# Changing a nanobody against a YkgJ family protein

The target is a YkgJ family cysteine cluster protein from Aliikangiella marina.

Target sequence: MNAENKCSYCSQSKCCQYSTVEVETPRSIRDFDNLVWHVSHLNTHLFKDTDGWYLVFYAQCQHLEPNGNCGIYEKRPFICREHTNDHCEYDMDIKAGAELYFMDYEELDNYCAKRFKNWHKRFEKL

Starting nanobody, numbered sequentially along the chain: EVQLQASGGGFVQPGGSLRLSCAASGSIRSLFNVGWFRQAPGKEREFVSAILGRGSGTSYYADSVKGRFTISRDNSKNTVYLQMNSLRAEDTATYYCAPLRFIGGGYRYAYWGQGTQVTVSS

Predicted structure:
């Protein structure tokens, strides 16, 4: 496998280090509060690009073999097969291409404080 | 999906230079994350270069083109350029540009239209 040989020399195999899920566009304080819950978990990030909002879960794919090969290459899910980049020398990351990127509680909390006047008061009876 | 159009290819001698252009017919955000790819006859498509993010962006290059190729973006013209210097016979290919998306554990790119032919020969 041509991609297999290339990935064997790749120190990170970045395509196998995370997964993403699209979330509905957050609009309300309650929507963002729920996202704060998610990014409070380690290795869980939130980003926005031109297409939408996504959670990122940094966890190594169970099929990534020690030599960098995919243990189920011929049976890869569609999302892996649709990706035409079989070149693992790329050092690109999601953060560089994101319009908004939040890696933890503090980053998203700070963003929400700027976006909503009453963010820090969301728990108070008014 | 917004289609990016590559242009500027041609015939050039080894050691020569060419500048490719990648233009969108739509909004500037289709140029937000752009990759260049190439495909020689009988070969698989391979990554060449990418520019990610707003403003001047962050540039990436395949090892085979580092130091010879430079990617840039002119937001006023909604155009991404690939300046190719010190061209070699091995650079002969059809060059394509496409939007890049990093969803689902790797690069995602939109379907692209026709590429532009670059032929490096003496």
């Amino acid at each position: 496998m041509n991609a297999e040989n290339k990935c064997s020399y790749c120190s990170q195999s970045k395509c196998c280090q995370y997964s993403t899920v699209e979330v509905e566009t957050p609009r309300s304080i309650r929507d963002f509060d729920n996202l704060v819950w998610h990014v409070s978990h380690l290795n869980t990030h939130l980003f926005k690009d031109t297409d939408g909002w996504y959670l990122v879960f940094y966890a190594q794919c169970q099929h990534l073999e020690p030599n960098g090969n995919c243990g189920i290459y011929e049976k890869r899910p569609f999302i892996c097969r649709e990706h035409t980049n079989d070149h693992c020398e790329y050092d690109m990351d999601i953060k560089a291409g994101a319009e908004l990127y939040f890696m933890d509680y503090e980053e998203l909390d700070n963003y929400c404080a700027k976006r909503f006047k009453n963010w820090h008061k969301r728990f108070e009876k008014l | 999906e917004v289609q990016l159009q590559a242009s500027g290819g041609g015939f050039v001698q080894p050691g020569g230079s060419l500048r490719l252009s990648c233009a969108a017919s739509g909004s500037i955000r289709s140029l937000f994350n752009v990759g260049w790819f190439r495909q020689a006859p009988g070969k698989e498509r391979e990554f060449v270069s990418a520019i990610l993010g707003r403003g001047s962006g962050t540039s990436y290059y395949a090892d085979s083109v580092k130091g010879r190729f430079t990617i840039s973006r002119d937001n006023s013209k909604n155009t991404v350029y690939l300046q190719m210097n010190s061209l070699r016979a091995e650079d002969t290919a059809t060059y394509y540009c496409a939007p890049l998306r990093f969803i689902g554990g790797g690069y995602r790119y939109a379907y692209w239209g026709q590429g532009t032919q670059v032929t490096v020969s003496s």

All structures and effects on binding described here are computed predictions, not measurements.

## Y107W/Y109E

In the nanobody's CDR3, Tyr107 rests on target Met92 and Tyr109 on target Thr84. What happens when they become tryptophan and glutamate?

The mutant ranks higher than the start and becomes the reference, the design that further changes build on and are compared with. Trp107 covers target Met92, Ile94 and Gly97 and hydrogen-bonds to the Asp93 backbone, while Glu109 sits near the like-charged target Asp86. The broader ring may outweigh that repulsion, though neither change is tested alone.

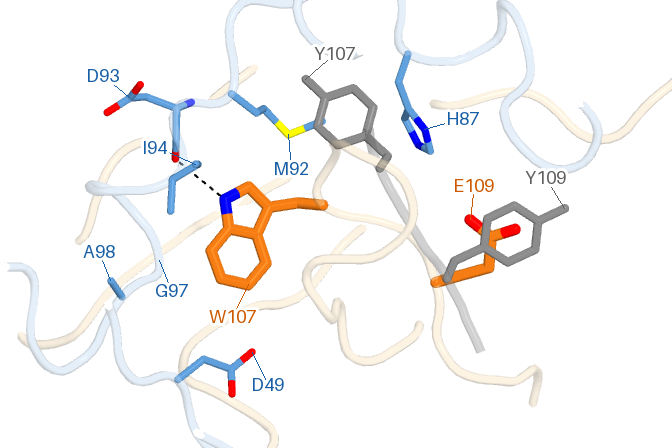
Y107W/Y109E, with old side chains gray, new ones orange and target residues, including Met92, Asp93 and Ile94, blue. Only one of the repeated predictions is pictured each time, with dashes for its possible hydrogen bonds; the discussion ignores those that don't recur across predictions.

## L52I/G104Y

CDR2's Leu52 lies against target Met92, Ala96 and Gly97, and CDR3's Gly104 grazes target Cys15, Ile79 and His83. How do isoleucine and tyrosine fare there?

They give a poorer predicted binder with no reliable placement on the target. Altered branching or added bulk could spoil the fit.

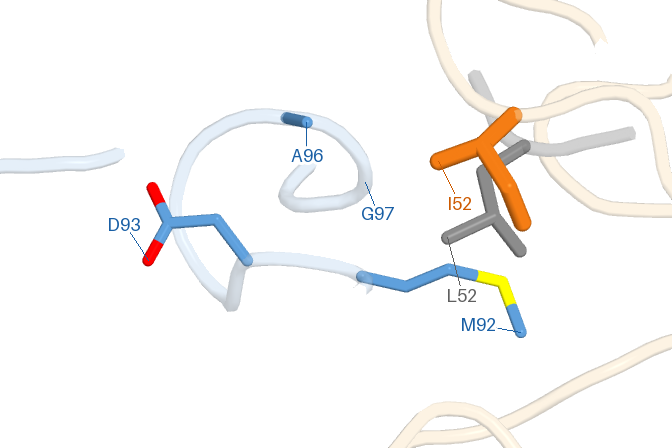
L52I beside target Met92, Ala96 and Gly97.

## R54H/F102Y

CDR2's Arg54 forms a salt bridge with target Glu99, while CDR3's Phe102 nestles among target Tyr18, Thr20, Phe47 and Ile94. What do histidine and tyrosine do in their places?

The mutant ranks lower, and its pose shifts. His54 hydrogen-bonds to the target backbone at Ala98 and Glu99, while Tyr102 bonds to target Tyr18 and leaves Thr20. A hydroxyl may be awkward in this largely hydrophobic patch, but the two changes cannot be separated.

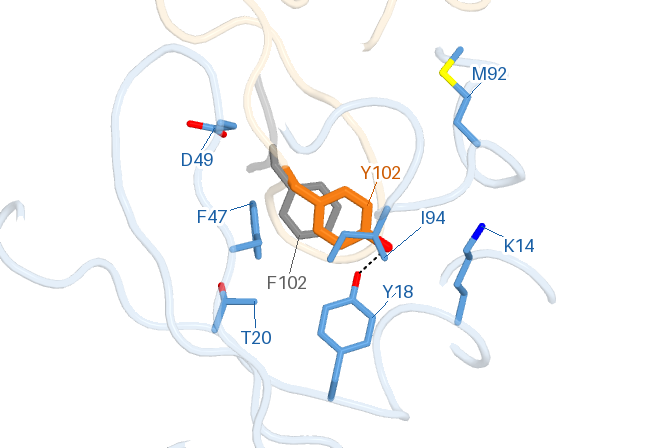
F102Y among target Tyr18, Thr20, Phe47 and Ile94.

## G105N

The backbone of CDR3's Gly105 hydrogen-bonds to target Tyr18. What follows from adding an asparagine side chain?

This mutant is predicted to bind better and becomes the reference. The Tyr18 bond remains, and the backbones of binder Phe102 and Gly104 gain bonds to target Asp49 and Thr20, respectively. Asparagine seems to settle the loop, outweighing losses that include binder Arg54's salt bridge.

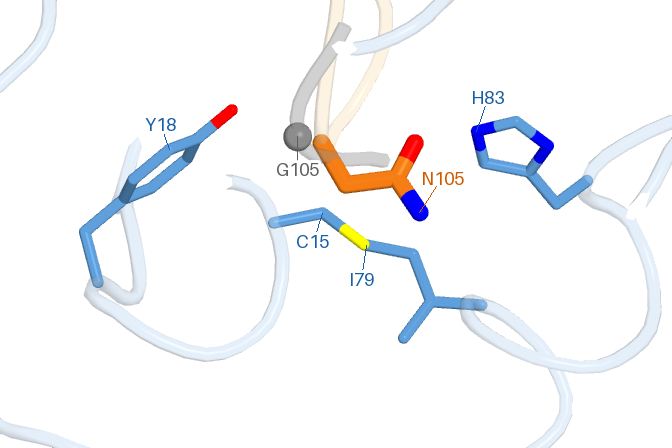
G105N near target Cys15, Tyr18, Ile79 and His83.

## N33S/G104L

CDR1's Asn33 hydrogen-bonds to the backbone of target Gly97, and binder Gly104 uses its own backbone to bond to target Thr20. What if they become serine and leucine?

The mutant ranks far lower, with no dependable pose. Serine may be too short to reach its partner, or leucine may crowd the loop.

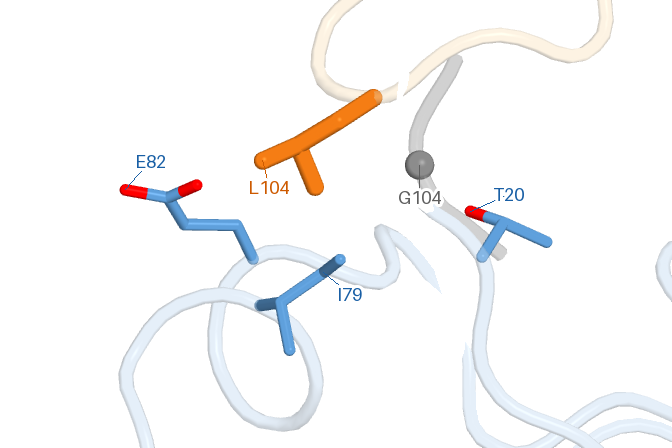
G104L laid onto the reference's pose, near target Thr20, Ile79 and Glu82.

## F32S/R54K/N105F/G106W

CDR1's Phe32 covers target Ala98 and Glu99, and binder Arg54 bonds to that glutamate's backbone. In CDR3, Asn105 bonds to target Tyr18, and Gly106 skims target Tyr18 and Tyr90. How do serine, lysine, phenylalanine and tryptophan compare?

Predicted binding is far worse. Ser32 and Lys54 make no lasting contact. Phe105 meets target Cys15, Tyr18, Ile79 and His83, and Trp106 reaches target His83, His87 and Tyr90. The rings may crowd the site or simply fail to repay the losses around Glu99.

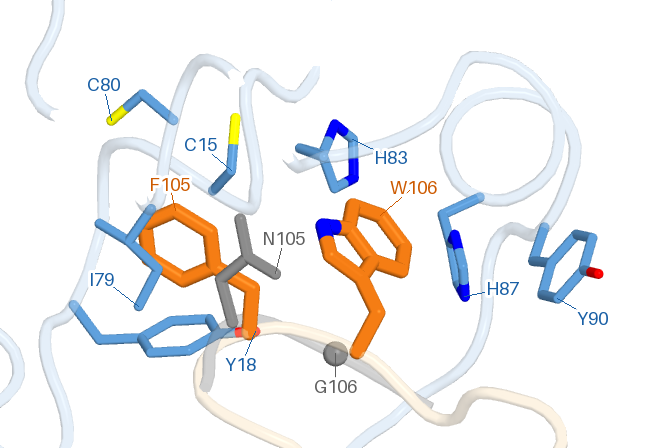
N105F/G106W with target Tyr18, Ile79, His83 and Tyr90.

## I28T/R54G/T58N/R108Y

CDR1's Ile28 has no stable partner. In CDR2, Arg54 bonds to target Glu99 and Thr58 touches target Ala96. CDR3's Arg108 bonds to target Glu82 and His83 and leans on Tyr90. What comes of threonine, glycine, asparagine and tyrosine, respectively?

The result is a better predicted binder, so all four changes enter the reference. Gly54 bonds backbone to backbone with target Ala96, taking over from binder Gly53. Tyr108 lies against target His83 and bonds to its backbone, while Thr28 and Asn58 make no steady contact. Glycine's flexibility and tyrosine's ring may both help, though neither is isolated.

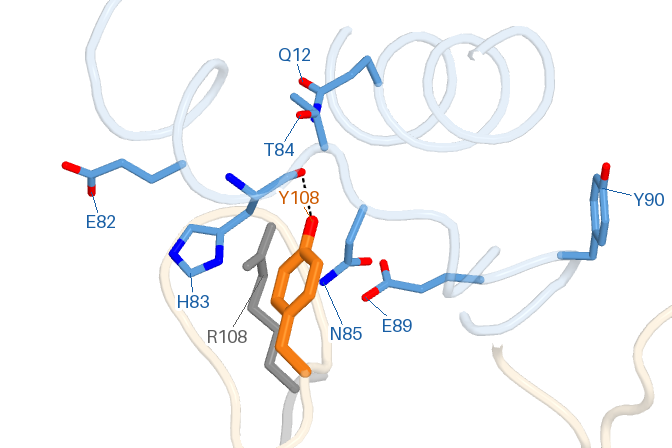
R108Y beside target Glu82, His83 and Tyr90.

## L52F/G53A/S56G/G106I

In CDR2, Leu52 contacts target Met92, Ala96 and Gly97, Gly53 brushes target Ala96, and Ser56 has no regular partner. CDR3's Gly106 grazes target Tyr18. What is the effect of phenylalanine, alanine, glycine and isoleucine?

This mutant is a far poorer predicted binder and cannot be placed with confidence. Crowding near target Ala96 is one possible cause.

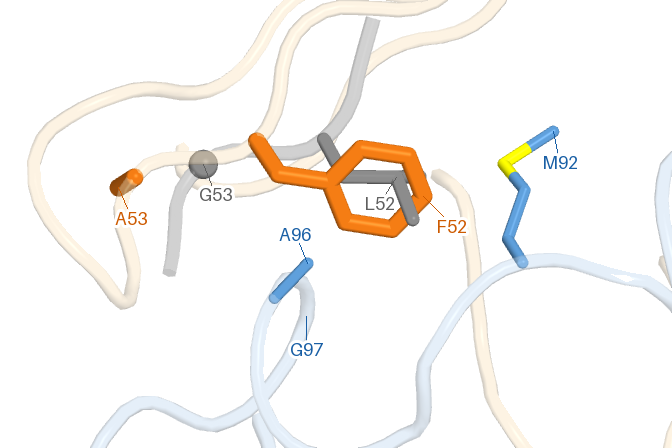
L52F/G53A next to target Met92, Ala96 and Gly97.

## N105R

Binder Asn105 now touches target Ile79 and bonds to its backbone, as well as to target Tyr18. How does arginine compare?

It ranks far lower. Arg105 spreads over target Cys15, Ile79, Cys80 and His83 and bonds to the Cys15 backbone, but the former bonds disappear. Binder Phe102 also leaves target Thr20 and Phe47, suggesting that the long side chain displaces the loop.

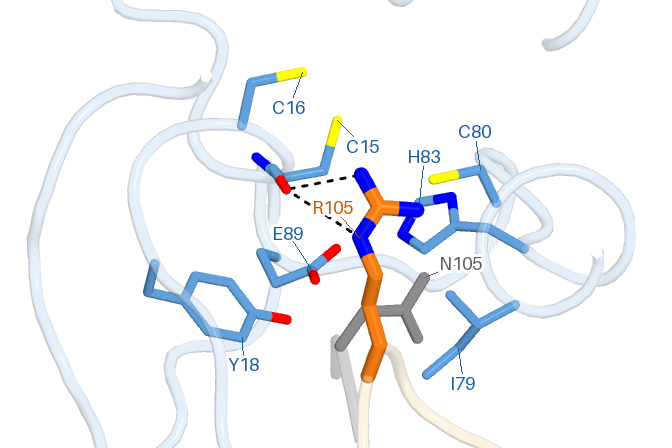
N105R among target Cys15, Ile79, Cys80 and His83.

## R29K/A50F/S56T/G104A

CDR1's Arg29 bonds to target Thr50 and forms a salt bridge with Glu99, despite the target's nearby Lys48. CDR2's Ala50 touches target Met92, binder Ser56 is free, and binder Gly104 bonds to target Thr20. What happens with lysine, phenylalanine, threonine and alanine?

The mutant is predicted to bind far worse. Lys29 only brushes Thr50, Thr56 skims target Ala96, and Ala104 keeps its bond while touching target Ile79. Phe50 meets target Tyr90 instead of Met92, which also loses binder Phe47, Leu52 and Tyr60. Disrupting that cluster and losing arginine's contacts are both plausible costs.

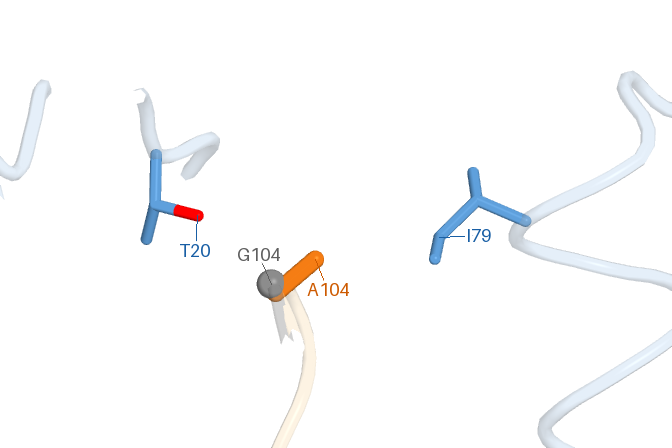
G104A beside target Thr20 and Ile79.

## A50L/R101K/F102V/I103D

Binder Ala50 touches target Met92. In CDR3, Arg101 grazes target Asp51, Phe102 sits among target Thr20, Phe47, Tyr54 and Ile94, and Ile103 rests on target His83. Where do leucine, lysine, valine and aspartate leave the design?

It ranks far lower, and no trustworthy pose emerges. Shrinking Phe102 and putting a charge at 103 could remove hydrophobic packing, but no single change can be blamed.

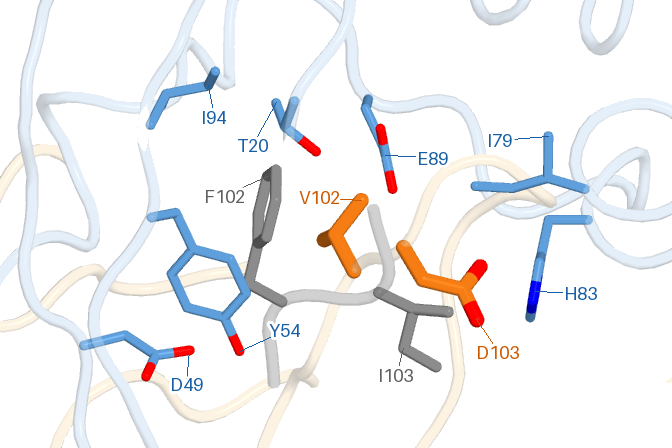
F102V/I103D laid onto the reference's pose, with target Thr20, Tyr54, His83 and Ile94.

## A50Y/N105M

What if binder Ala50, against target Met92, becomes tyrosine, while binder Asn105, bonded to target Tyr18 and Ile79, becomes methionine?

The pair makes a poorer predicted binder. Tyr50 touches target His87 and Met92, but framework Phe47 loses Met92. Met105 contacts target Cys15, Ile79 and His83 without asparagine's hydrogen bonds, for which extra bulk seems a poor substitute.

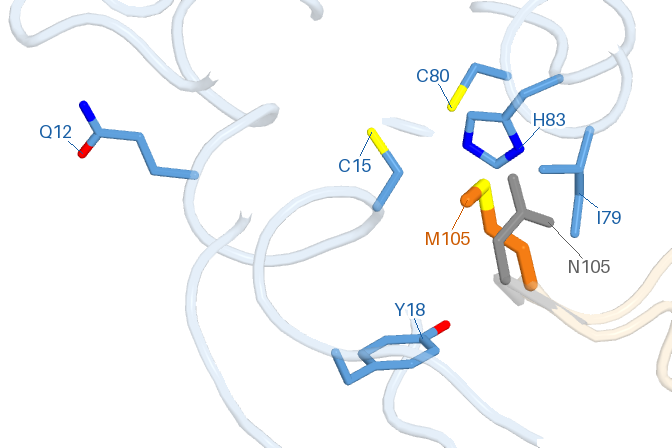
N105M near target Cys15, Tyr18, Ile79 and His83.

## G54R/Y108H

Binder Gly54 and Tyr108 bond to the target backbone at Ala96 and His83. What results from restoring arginine at 54 with histidine at 108?

Binding is predicted to be far worse. Arg54 rests on target Glu99 without a salt bridge, and His108 bonds to His83, though no longer to its backbone. Binder Arg29 and Ala50 also lose packing, so the cost may be spread across the interface.

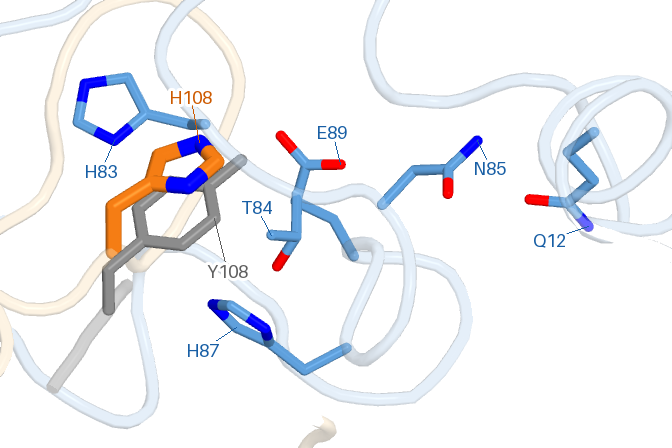
Y108H beside target His83, Thr84 and Asn85.

## Y108R/E109Y

Binder Tyr108 lies on target His83, while neighboring Glu109 has no steady partner. How does a return to the starting arginine and tyrosine fare?

The mutant ranks lower. Arg108 touches and bonds to His83, and Tyr109 does the same with target Asp86. However, binder Phe47 and Ala50 lose target Met92, and binder Phe102 loses target Thr20, which may outweigh the local gains.

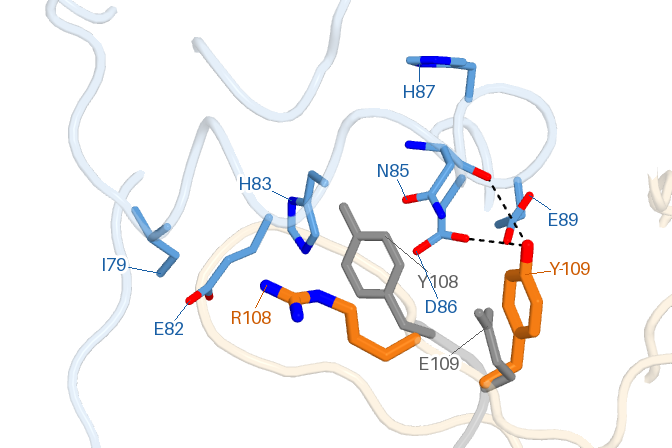
Y108R/E109Y with target Glu82, His83 and Asp86.

## R29H/A50M/L52Y/S56W

Binder Arg29 holds target Thr50 and Glu99, binder Ala50 and Leu52 share target Met92, and binder Ser56 is unengaged. What do histidine, methionine, tyrosine and tryptophan bring?

They yield a far poorer predicted binder whose placement is uncertain. Larger side chains may overfill the space around Met92, and histidine may not reproduce arginine's reach and charge.

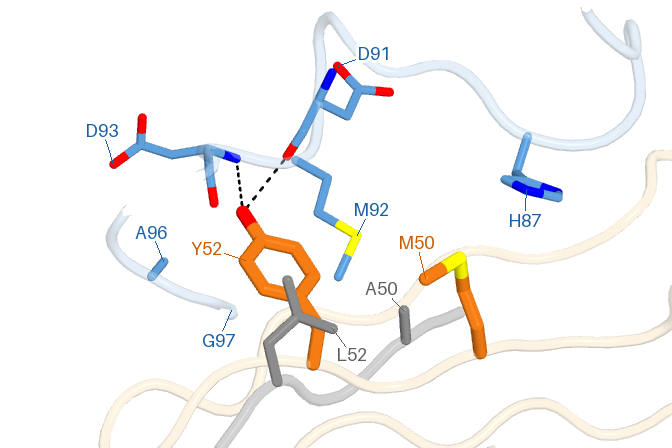
A50M/L52Y near target Met92, Ala96 and Gly97.

## What does this target want from a binder?

The best design is the reference carrying I28T/R54G/T58N/G105N/Y107W/R108Y/Y109E. It ranks far higher than the start, and its interface is predicted with moderate confidence.

Final sequence: EVQLQASGGGFVQPGGSLRLSCAASGSTRSLFNVGWFRQAPGKEREFVSAILGGGSGNSYYADSVKGRFTISRDNSKNTVYLQMNSLRAEDTATYYCAPLRFIGNGWYEAYWGQGTQVTVSS

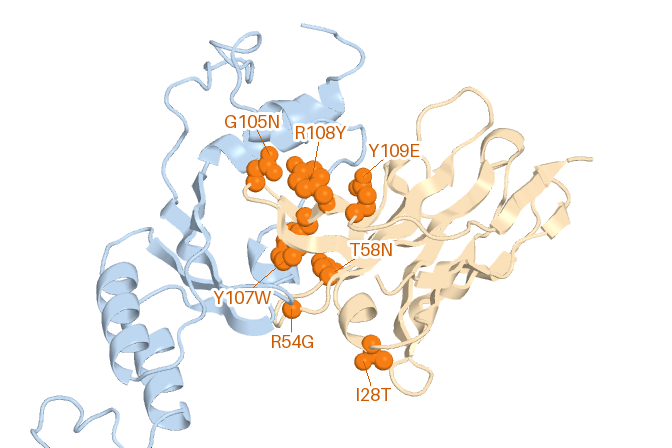
The final complex, with the target pale blue, the binder pale orange and side chains that differ from the start as orange spheres.

The predictions favor hydrophobic packing around target Met92 and Ile94. Binder Ala50 and Leu52 join framework Phe47 and Tyr60 around the methionine, while the rings of binder Phe102 and Trp107 meet the isoleucine.

They also favor hydrogen bonds to the target's backbone: from binder Asn33 to Gly97, Gly54 to Ala96, Asn105 to Ile79, Trp107 to Asp93 and Tyr108 to His83. Compact, polar asparagine at 105 has the clearest support, ranking above both glycine and arginine in single changes. In CDR1, the long, positive Arg29 and aromatic Phe32 hold target Thr50 and Glu99.

The predictions disfavor enlarging binder Ala50, Gly104 or Gly106, replacing Arg29, Leu52 or Phe102, and putting long or bulky side chains at 105. Most of these warnings come from combined changes and remain tentative, but new local contacts repeatedly accompany a lower rank when established ones are lost.